The target is a DUF5629 domain-containing protein from Gammaproteobacteria, and the sequence used here may represent just one domain of it.

Target sequence: MTTQRYLLDELETADMLEIDGLHAWRFELNENLLDQADLAAEADQPFASEDWVLAVESLDGRTRREWRFSYNAVMEAEPQADGESWRLTTGEGAYQLRCLGAVSASGEDE

The binding site is largely acidic. It spans helical residues (D9, L11, E12, T13, E31, L34, D35 and D38), strand residues (D15 and R26 to L29) and loop residues (A14, G101 and V103 to A105). The binder is a nanobody of 113 residues.

Starting binder: DVQLQASGGGSVQAGGSLRLSCVASQNNVFKRAAGWYRQVPGSQRERVALIYKDRTSYAGSVEGRFTISRDNAKNSIYLQMNNLKPEDSAVYYCRARDGIPYWGQGTQVTVSS

Folding the sequences together gives this model.
């Protein structure tokens, strides 16, 4: 396939999300920001934002863990060699994400 | 608060057809990723069909027999199920992502041989 893979497409279609080996008990996409990105794409305009697009919650033992990732960070995520995980980098560190049950934007029907 | 209502299930002989419908209580709920899942007692819920943007995706066991479609004017998605087999018997659930996932309450499909 010649179409570039994007983490965002996998987030929209995933059943479950893992972050650094932890199963997210919930994750949320910022629908308003996605709508703005869609409108820009329909107008053939670039879109960038440091506003959050992905919010993740998990439990690490007794500790509640929360992450928020900007639109730019998600769009810049790098697919990993295993073909399943993504490396997301922020000012706070690097994270490994897996989108379970996702359909890649460049993938084929399963 | 998004509410999804699935309907159209029932009993049918093997080889028959059914069409499932799922209607949303709010507009634009199905504009993003939406899908149909099924579950038999004692098993995990399995996605059988997904619609996202211009694309559809199907579980291998139903490909060529099931078709997902979307009608945004009616706030609905559908699952056309043809050439049904006894192993397709399950409760079928619709799902939409509108920020977070929302689920319908399910509709029973029973296929007898």
């Amino acid at each position: 396939m010649t179409t570039q893979r994007y983490l965002l497409d996998e987030l929209e279609t995933a059943d479950m999300l893992e972050i650094d080996g932890l199963h997210a008990w919930r994750f949320e996409l910022n629908e308003n920001l996605l709508d703005q990105a869609d409108l820009a794409a329909e107008a053939d305009q670039p879109f960038a934002s440091e506003d959050w697009v992905l919010a993740v919650e998990s439990l690490d033992g007794r500790t509640r863990r929360e992450w928020r990732f900007s639109y730019n960070a998600v769009m810049e995520a790098e697919p990993q060699a295993d073909g399943e995980s993504w490396r997301l980098t922020t000012g706070e560190g690097a994270y490994q994400l897996r989108c379970l049950g996702a359909v890649s934007a460049s993938g084929e029907d399963e | 608060d998004v509410q999804l209502q699935a309907s159209g299930g029932g009993s049918v002989q093997a080889g028959g057809s059914l069409r499932l419908s799922c209607v949303a209580s709010q507009n634009n709920v199905f504009k993003r990723a939406a899908g149909w899942y099924r579950q038999v007692p004692g098993s995990q819920r399995e996605r059988v069909a997904l619609i996202y943007k211009d694309r559809t995706s199907y579980a291998g066991s139903v490909e060529g027999r099931f078709t997902i479609s979307r009608d945004n004017a009616k706030n609905s998605i559908y699952l056309q199920m043809n050439n049904l087999k006894p192993e397709d018997s399950a409760v079928y659930y619709c799902r939409a992502r509108d920020g977070i996932p929302y689920w319908g309450q399910g509709t029973q499909v029973t296929v007898s041989s």

Residues are numbered sequentially along each chain, not by an antibody scheme. All structures and binding effects reported here come from prediction, not measurement. Each variant carries one edit to the parent sequence, meaning the best design so far, and is compared with it.

## Variant R55K

R55, in CDR2 of the binder, rests against target A105. Compared with the parent sequence, R55K is predicted to produce equivalent binding. The lysine gives up that packing and only grazes target D109. The arginine's contact therefore seems to contribute little, at least while the positive charge is retained. The parent sequence is unchanged.

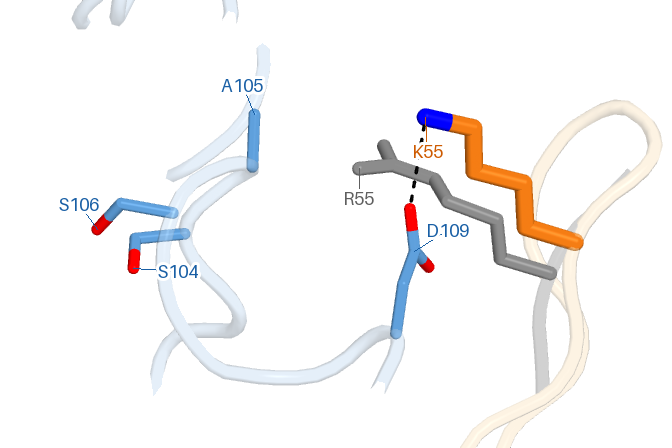
R55K near target A105 and D109, with the old side chain in gray, the new one in orange and target residues in blue. Throughout, dashed lines are the polar contacts of just the one model drawn; the description keeps to bonds found in a majority of the models.

## Variant R97M

R97, in CDR3, lies against target E12 and F27. When R97M is introduced, predicted binding is greatly weakened. The variant cannot be placed on the target with confidence, so its contacts are unknown. Methionine keeps a long, flexible chain, which suggests that packing is not enough and that arginine's charged, hydrogen-bonding tip matters beside this acidic surface. R97 is retained.

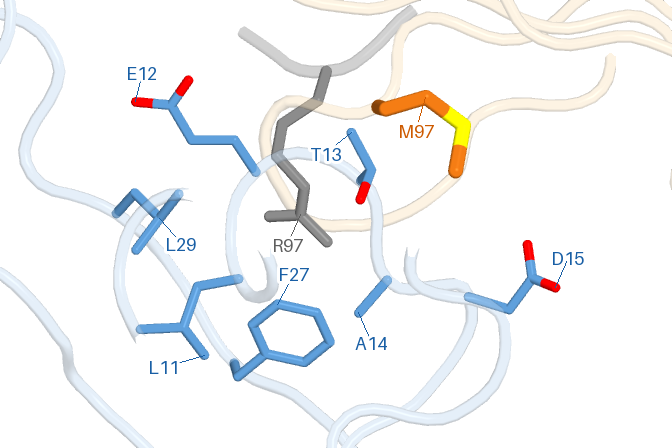
R97M with target L11 to D15, F27 and L29.

## Variant A59K

A59, in CDR2, makes no stable contact with the target. The predicted affinity of variant A59K is similar to that of the parent sequence. The lysine finds no lasting partner either. Added positive charge apparently gains nothing at this outlying position, even against an acidic target, and the edit is not kept.

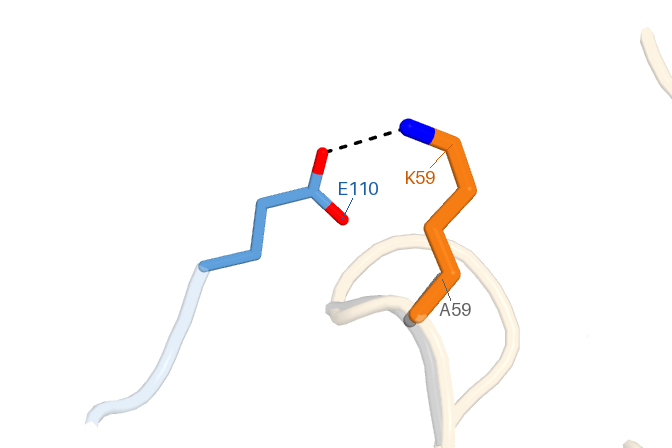
A59K with target E110.

## Variant G99Y

G99, in CDR3, forms a backbone-to-backbone hydrogen bond with target L29. G99Y leaves the binder's predicted hold on the target far looser. No reliable binding arrangement emerges. Pairing of backbones requires a close approach, and glycine probably permits it by having no side chain and by adopting conformations that other residues disfavor. The glycine stays.

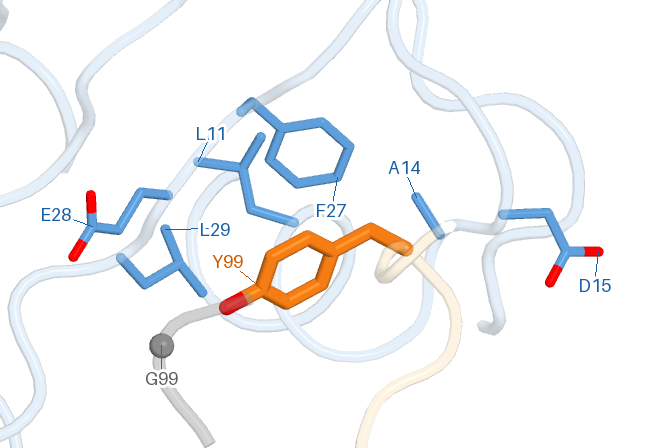
G99Y, overlaid on the parent's pose, with target L11, A14, D15 and F27 to L29.

## Variant Y58L

Y58, in CDR2, has no consistent partner on the target. Y58L is expected to give binding equivalent to that of the parent sequence. The leucine only brushes target D109, near the end of the chain. The aromatic ring appears dispensable for binding, but its replacement brings no gain and is not adopted.

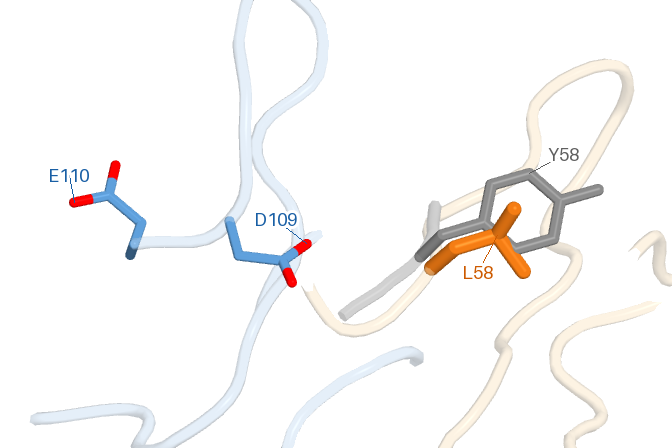
Y58L with target D109 and E110.

## Variant G99D

This edit returns to G99 and its backbone hydrogen bond with target L29. With G99D in the parent sequence, modelled binding is severely weakened. The position of the binder on the target becomes uncertain. Aspartate may be repelled by target E28, but because neutral tyrosine is also poorly tolerated, the simpler inference is that this position needs glycine's small size or backbone freedom. G99 is retained.

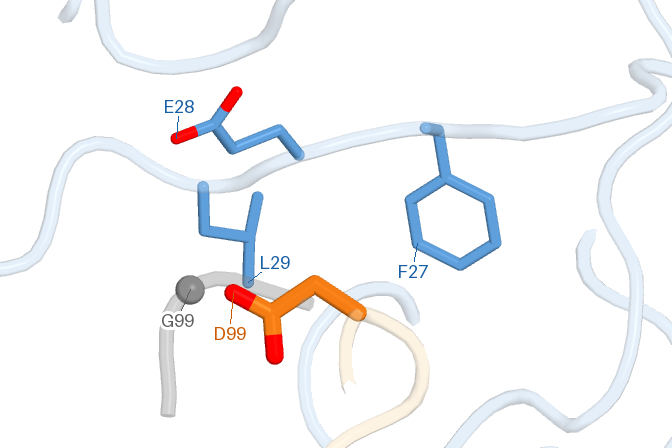
G99D, overlaid on the parent's pose, with target F27, E28 and L29.

## Variant R32Y

R32, in CDR1, forms salt bridges with target E12, D35 and D38. It also packs against target L34 and hydrogen-bonds to its backbone. Variant R32Y has a much lower predicted affinity than the parent sequence, and no dependable model of the complex is obtained. Tyrosine can pack and donate a hydrogen bond, but it cannot offset a cluster of carboxylates, which is probably the arginine's main role. The edit is dropped.

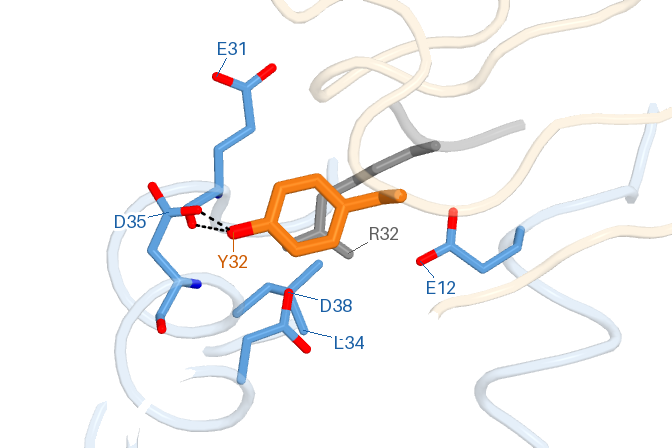
R32Y with target E12, E31, L34, D35 and D38.

## Variant A33N

A33, in CDR1, sits against target T13. A33N leaves the predicted hold looser than that of the parent sequence. The asparagine makes a hydrogen bond to the backbone of target E12, but the packing on T13 disappears, as does the salt bridge between binder K53 and target D9. The larger side chain probably shifts the binder against this helix, costing more than the new bond returns. A33 stays.

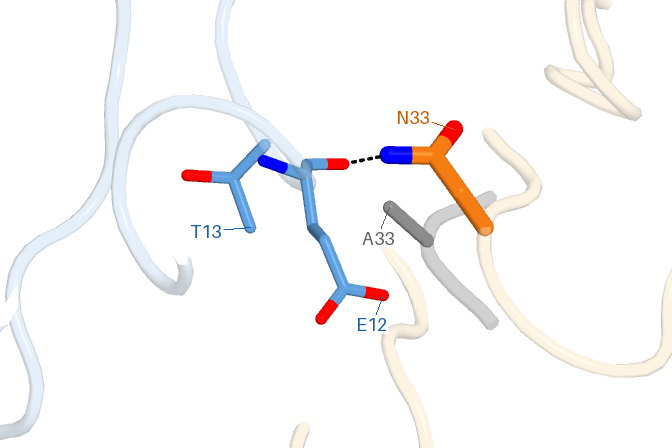
A33N with target E12 and T13.

## Variant Y52I

Y52, in CDR2, hydrogen-bonds to target D9 and E12 and packs against D9, E12 and T13. Compared with the parent sequence, Y52I is predicted to produce far looser binding. The variant settles into no trustworthy pose. Isoleucine has neither the flat ring nor the hydroxyl, so hydrophobic bulk alone appears insufficient on this polar helix face. The tyrosine is kept.

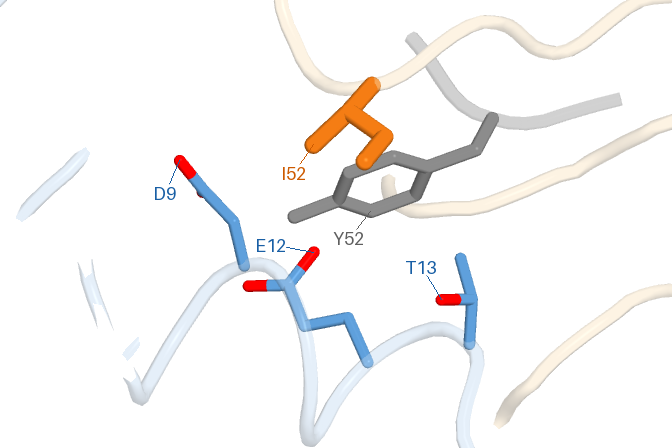
Y52I with target D9, E12 and T13.

## Variant R32E

This edit reverses the charge of R32, which bridges to target E12, D35 and D38 and lies against L34. When R32E is introduced, predicted binding is sharply weakened. The complex cannot be modelled with confidence. Glutamate would face like charges, and taken with R32Y, the result suggests that removing the positive charge is damaging even without that repulsion. The parent sequence stands.

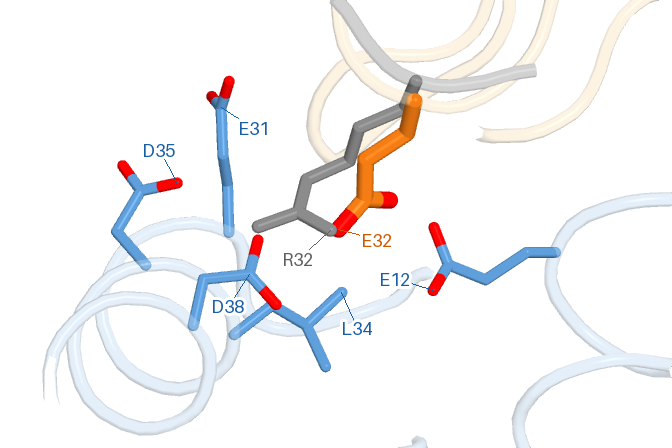
R32E, overlaid on the parent's pose, with target E12, E31, L34, D35 and D38.

## Variant Y52S

Here serine replaces Y52, whose ring and hydroxyl engage the target helix at D9, E12 and T13. The computed affinity of variant Y52S is far lower. Serine makes only a glancing contact with T13. Elsewhere, binder K53 loses its salt bridge with target D9, and binder R97 no longer packs on E12. Since neither isoleucine nor a short hydroxyl side chain substitutes, the site probably needs tyrosine's combination of reach, packing and hydrogen bonding. Y52 remains.

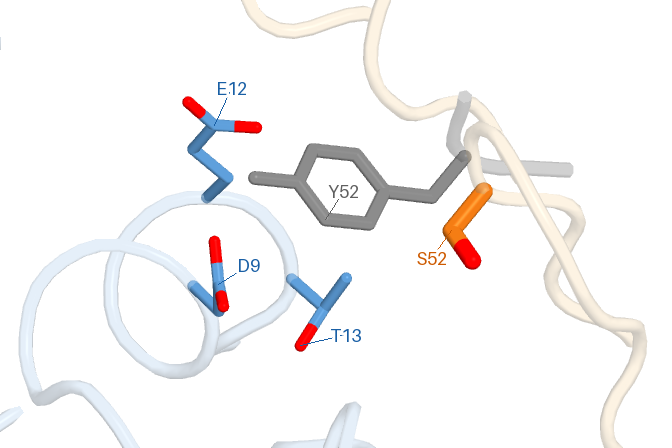
Y52S with target D9, E12 and T13.

## Variant L50Y

L50, in CDR2, packs against both T13 and V103 of the target. L50Y leaves the modelled hold much looser. The tyrosine keeps contact with T13 but not V103. Binder A33 also comes away from T13, and the Y52 hydrogen bond to target E12 and the K53 salt bridge to target D9 are lost. The ring is likely too large for this space and wedges neighboring contacts apart. The edit is discarded.

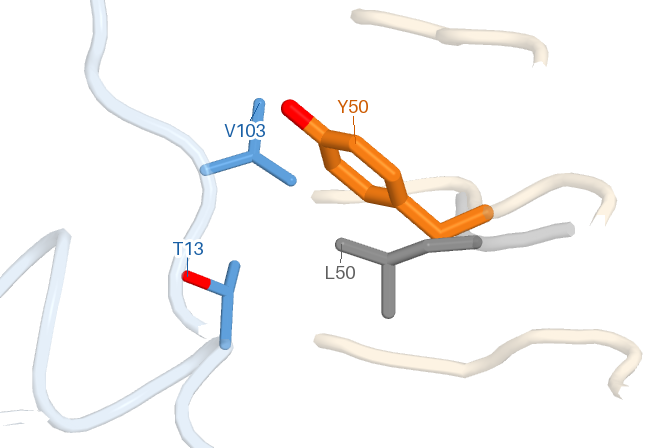
L50Y with target T13 and V103.

## Variant Y58D

This edit places a negative charge at Y58, which has no persistent target contact. Y58D is predicted to bind about as well as the parent sequence. The aspartate likewise stays clear of the target. Tyrosine, leucine and aspartate all behave similarly here, which points to a position outside the working interface. The parent sequence keeps Y58.

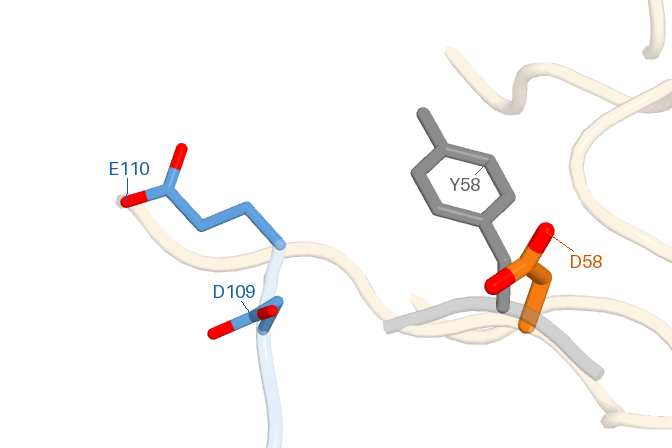
Y58D with target D109 and E110.

## Variant R97L

Leucine now replaces R97, the CDR3 residue lying on target E12 and F27. With R97L introduced, binding is predicted to be greatly weakened. No convincing docked structure results. Leucine and methionine are both nonpolar and both fare badly, supporting the inference that arginine supplies charge or polar reach in addition to packing. R97 is again retained.

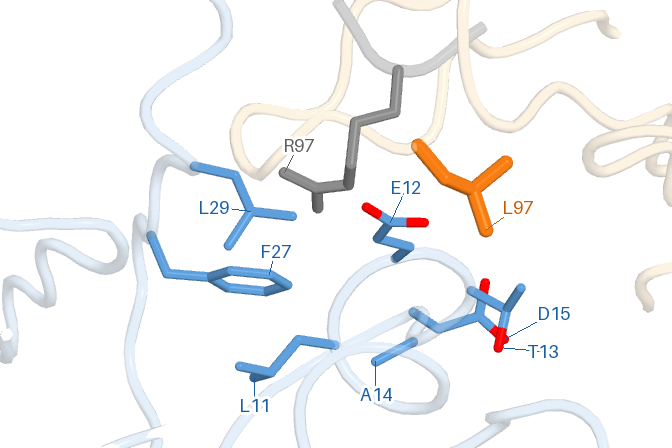
R97L with target L11 to D15, F27 and L29.

## Variant I100R

I100, in CDR3, packs against target E28. Variant I100R has a lower predicted affinity than the parent sequence. The arginine forms no stable target contact, so the packing is lost without a salt bridge to E28 in exchange. A compact, branched side chain seems to suit this strand better than a long, mobile one, and the nearby target R26 may also discourage positive charge. I100 stays.

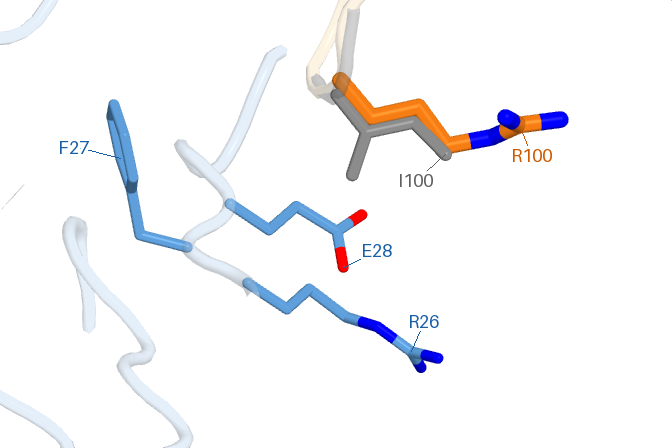
I100R with target R26, F27 and E28.

## Variant D98F

D98, in CDR3, holds its negative charge close to that of target E31. D98F leaves the binder's predicted hold on the target tighter. The phenylalanine packs against E31, plausibly along the nonpolar part of its side chain. The gain may come from relieved repulsion, added packing or both, and this variant does not separate them. D98F is carried into the parent sequence.

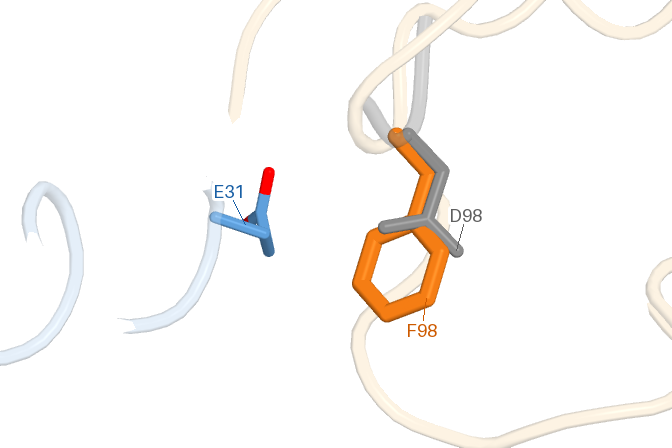
D98F with target E31.

## Variant P101V

Binder P101, in CDR3, has no sustained contact with the target. Compared with the parent sequence, which now contains F98, P101V is predicted to produce tighter binding. The valine does not engage the target either, so contacts do not explain the gain. One possibility is that removing proline's backbone constraint helps the preceding loop residues settle. P101V joins D98F in the parent sequence.

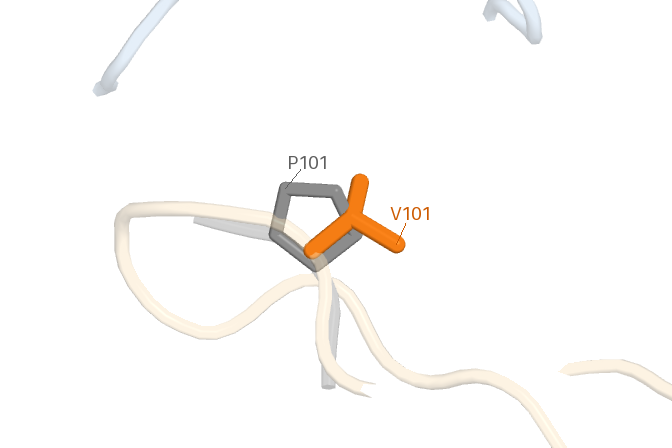
P101V, with no target residue close enough to be drawn.

## Variant S57T

S57, in CDR2, lies against target V103. When S57T is introduced, predicted binding is essentially unchanged. The threonine touches target V103 and G107 only lightly. Its extra methyl group apparently finds no useful packing at this edge of the site, and the edit is not carried forward.

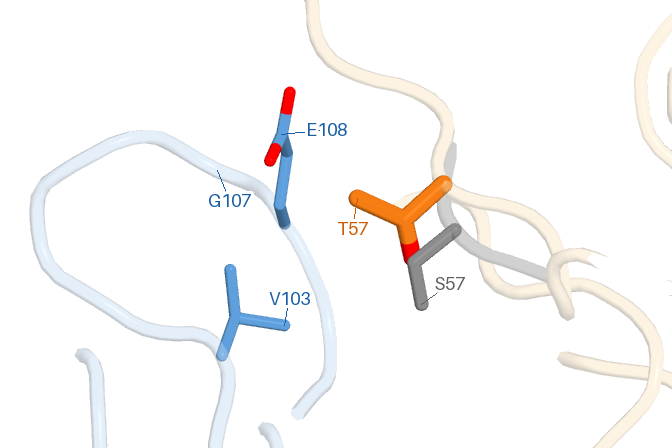
S57T with target V103, G107 and E108.

## Variant D54G

D54, in CDR2, makes no regular contact with the target. The predicted affinity of variant D54G is similar to that of the parent sequence. The glycine makes no contact either. Unlike D98, this aspartate has no target carboxylate close by, so there is probably little repulsion to relieve. The parent sequence keeps D54.

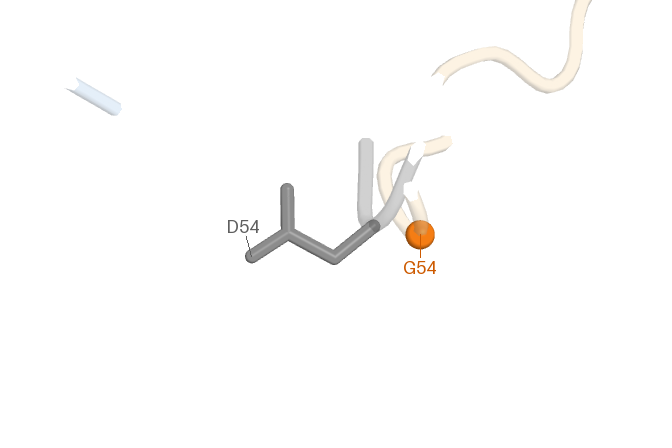
D54G, with no target residue near enough to be shown.

## Final design

The best design overall combines D98F and P101V. It is predicted to bind far better than the starting binder, and its interface is modelled with confidence.

Final binder: DVQLQASGGGSVQAGGSLRLSCVASQNNVFKRAAGWYRQVPGSQRERVALIYKDRTSYAGSVEGRFTISRDNAKNSIYLQMNNLKPEDSAVYYCRARFGIVYWGQGTQVTVSS

In this model, F98 packs on target E31, which now also forms a salt bridge with binder R32 and a hydrogen bond with the backbone of binder G99. Binder R97 additionally packs on target L29 and hydrogen-bonds to the backbone of F27. These further contacts belong to the combined design and cannot be assigned to either edit alone.

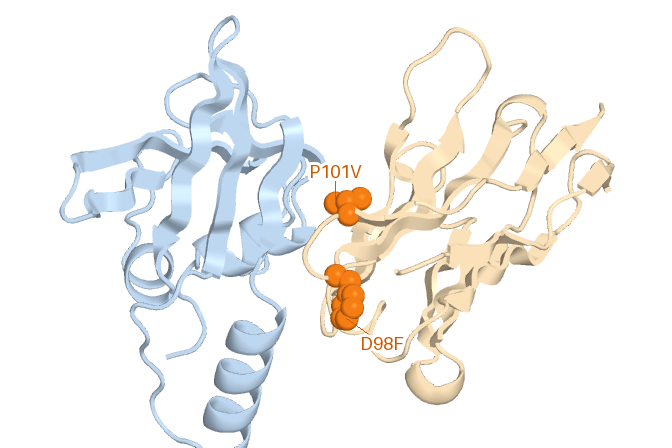
The final complex, with the target in pale blue, the binder in pale orange and the side chains changed from the start as orange spheres.

## What the target wants from a binder

The predictions favor positive charge placed where it meets the acidic site directly. Binder position 32 calls for arginine among target E12, E31, D35 and D38, and position 97 for arginine against target E12 and F27. The target helix from D9 to T13 prefers a close fit, with tyrosine at binder position 52, leucine at 50 and a small residue such as alanine at 33. In CDR3, the models favor glycine at 99 for backbone pairing with target L29, isoleucine at 100 against E28, and phenylalanine over aspartate at 98 beside E31. Valine is preferred to proline at 101, for reasons that remain unclear.

Binder K31, Y37, R47, K53 and R95 supply further polar contacts with target D9, D15, D35 and nearby backbone, although no variant tests their importance. Binder positions 54, 55, 57, 58 and 59 tolerate the substitutions tried, without predicted benefit.

The predictions argue against removing the positive charge at 32 or 97, giving up the tyrosine at 52, adding bulk at 33, 50 or 99, and placing an acidic residue next to target E31. Nor do they reward positive charge for its own sake: lysine at 59 adds nothing, and arginine at 100 is expected to weaken binding.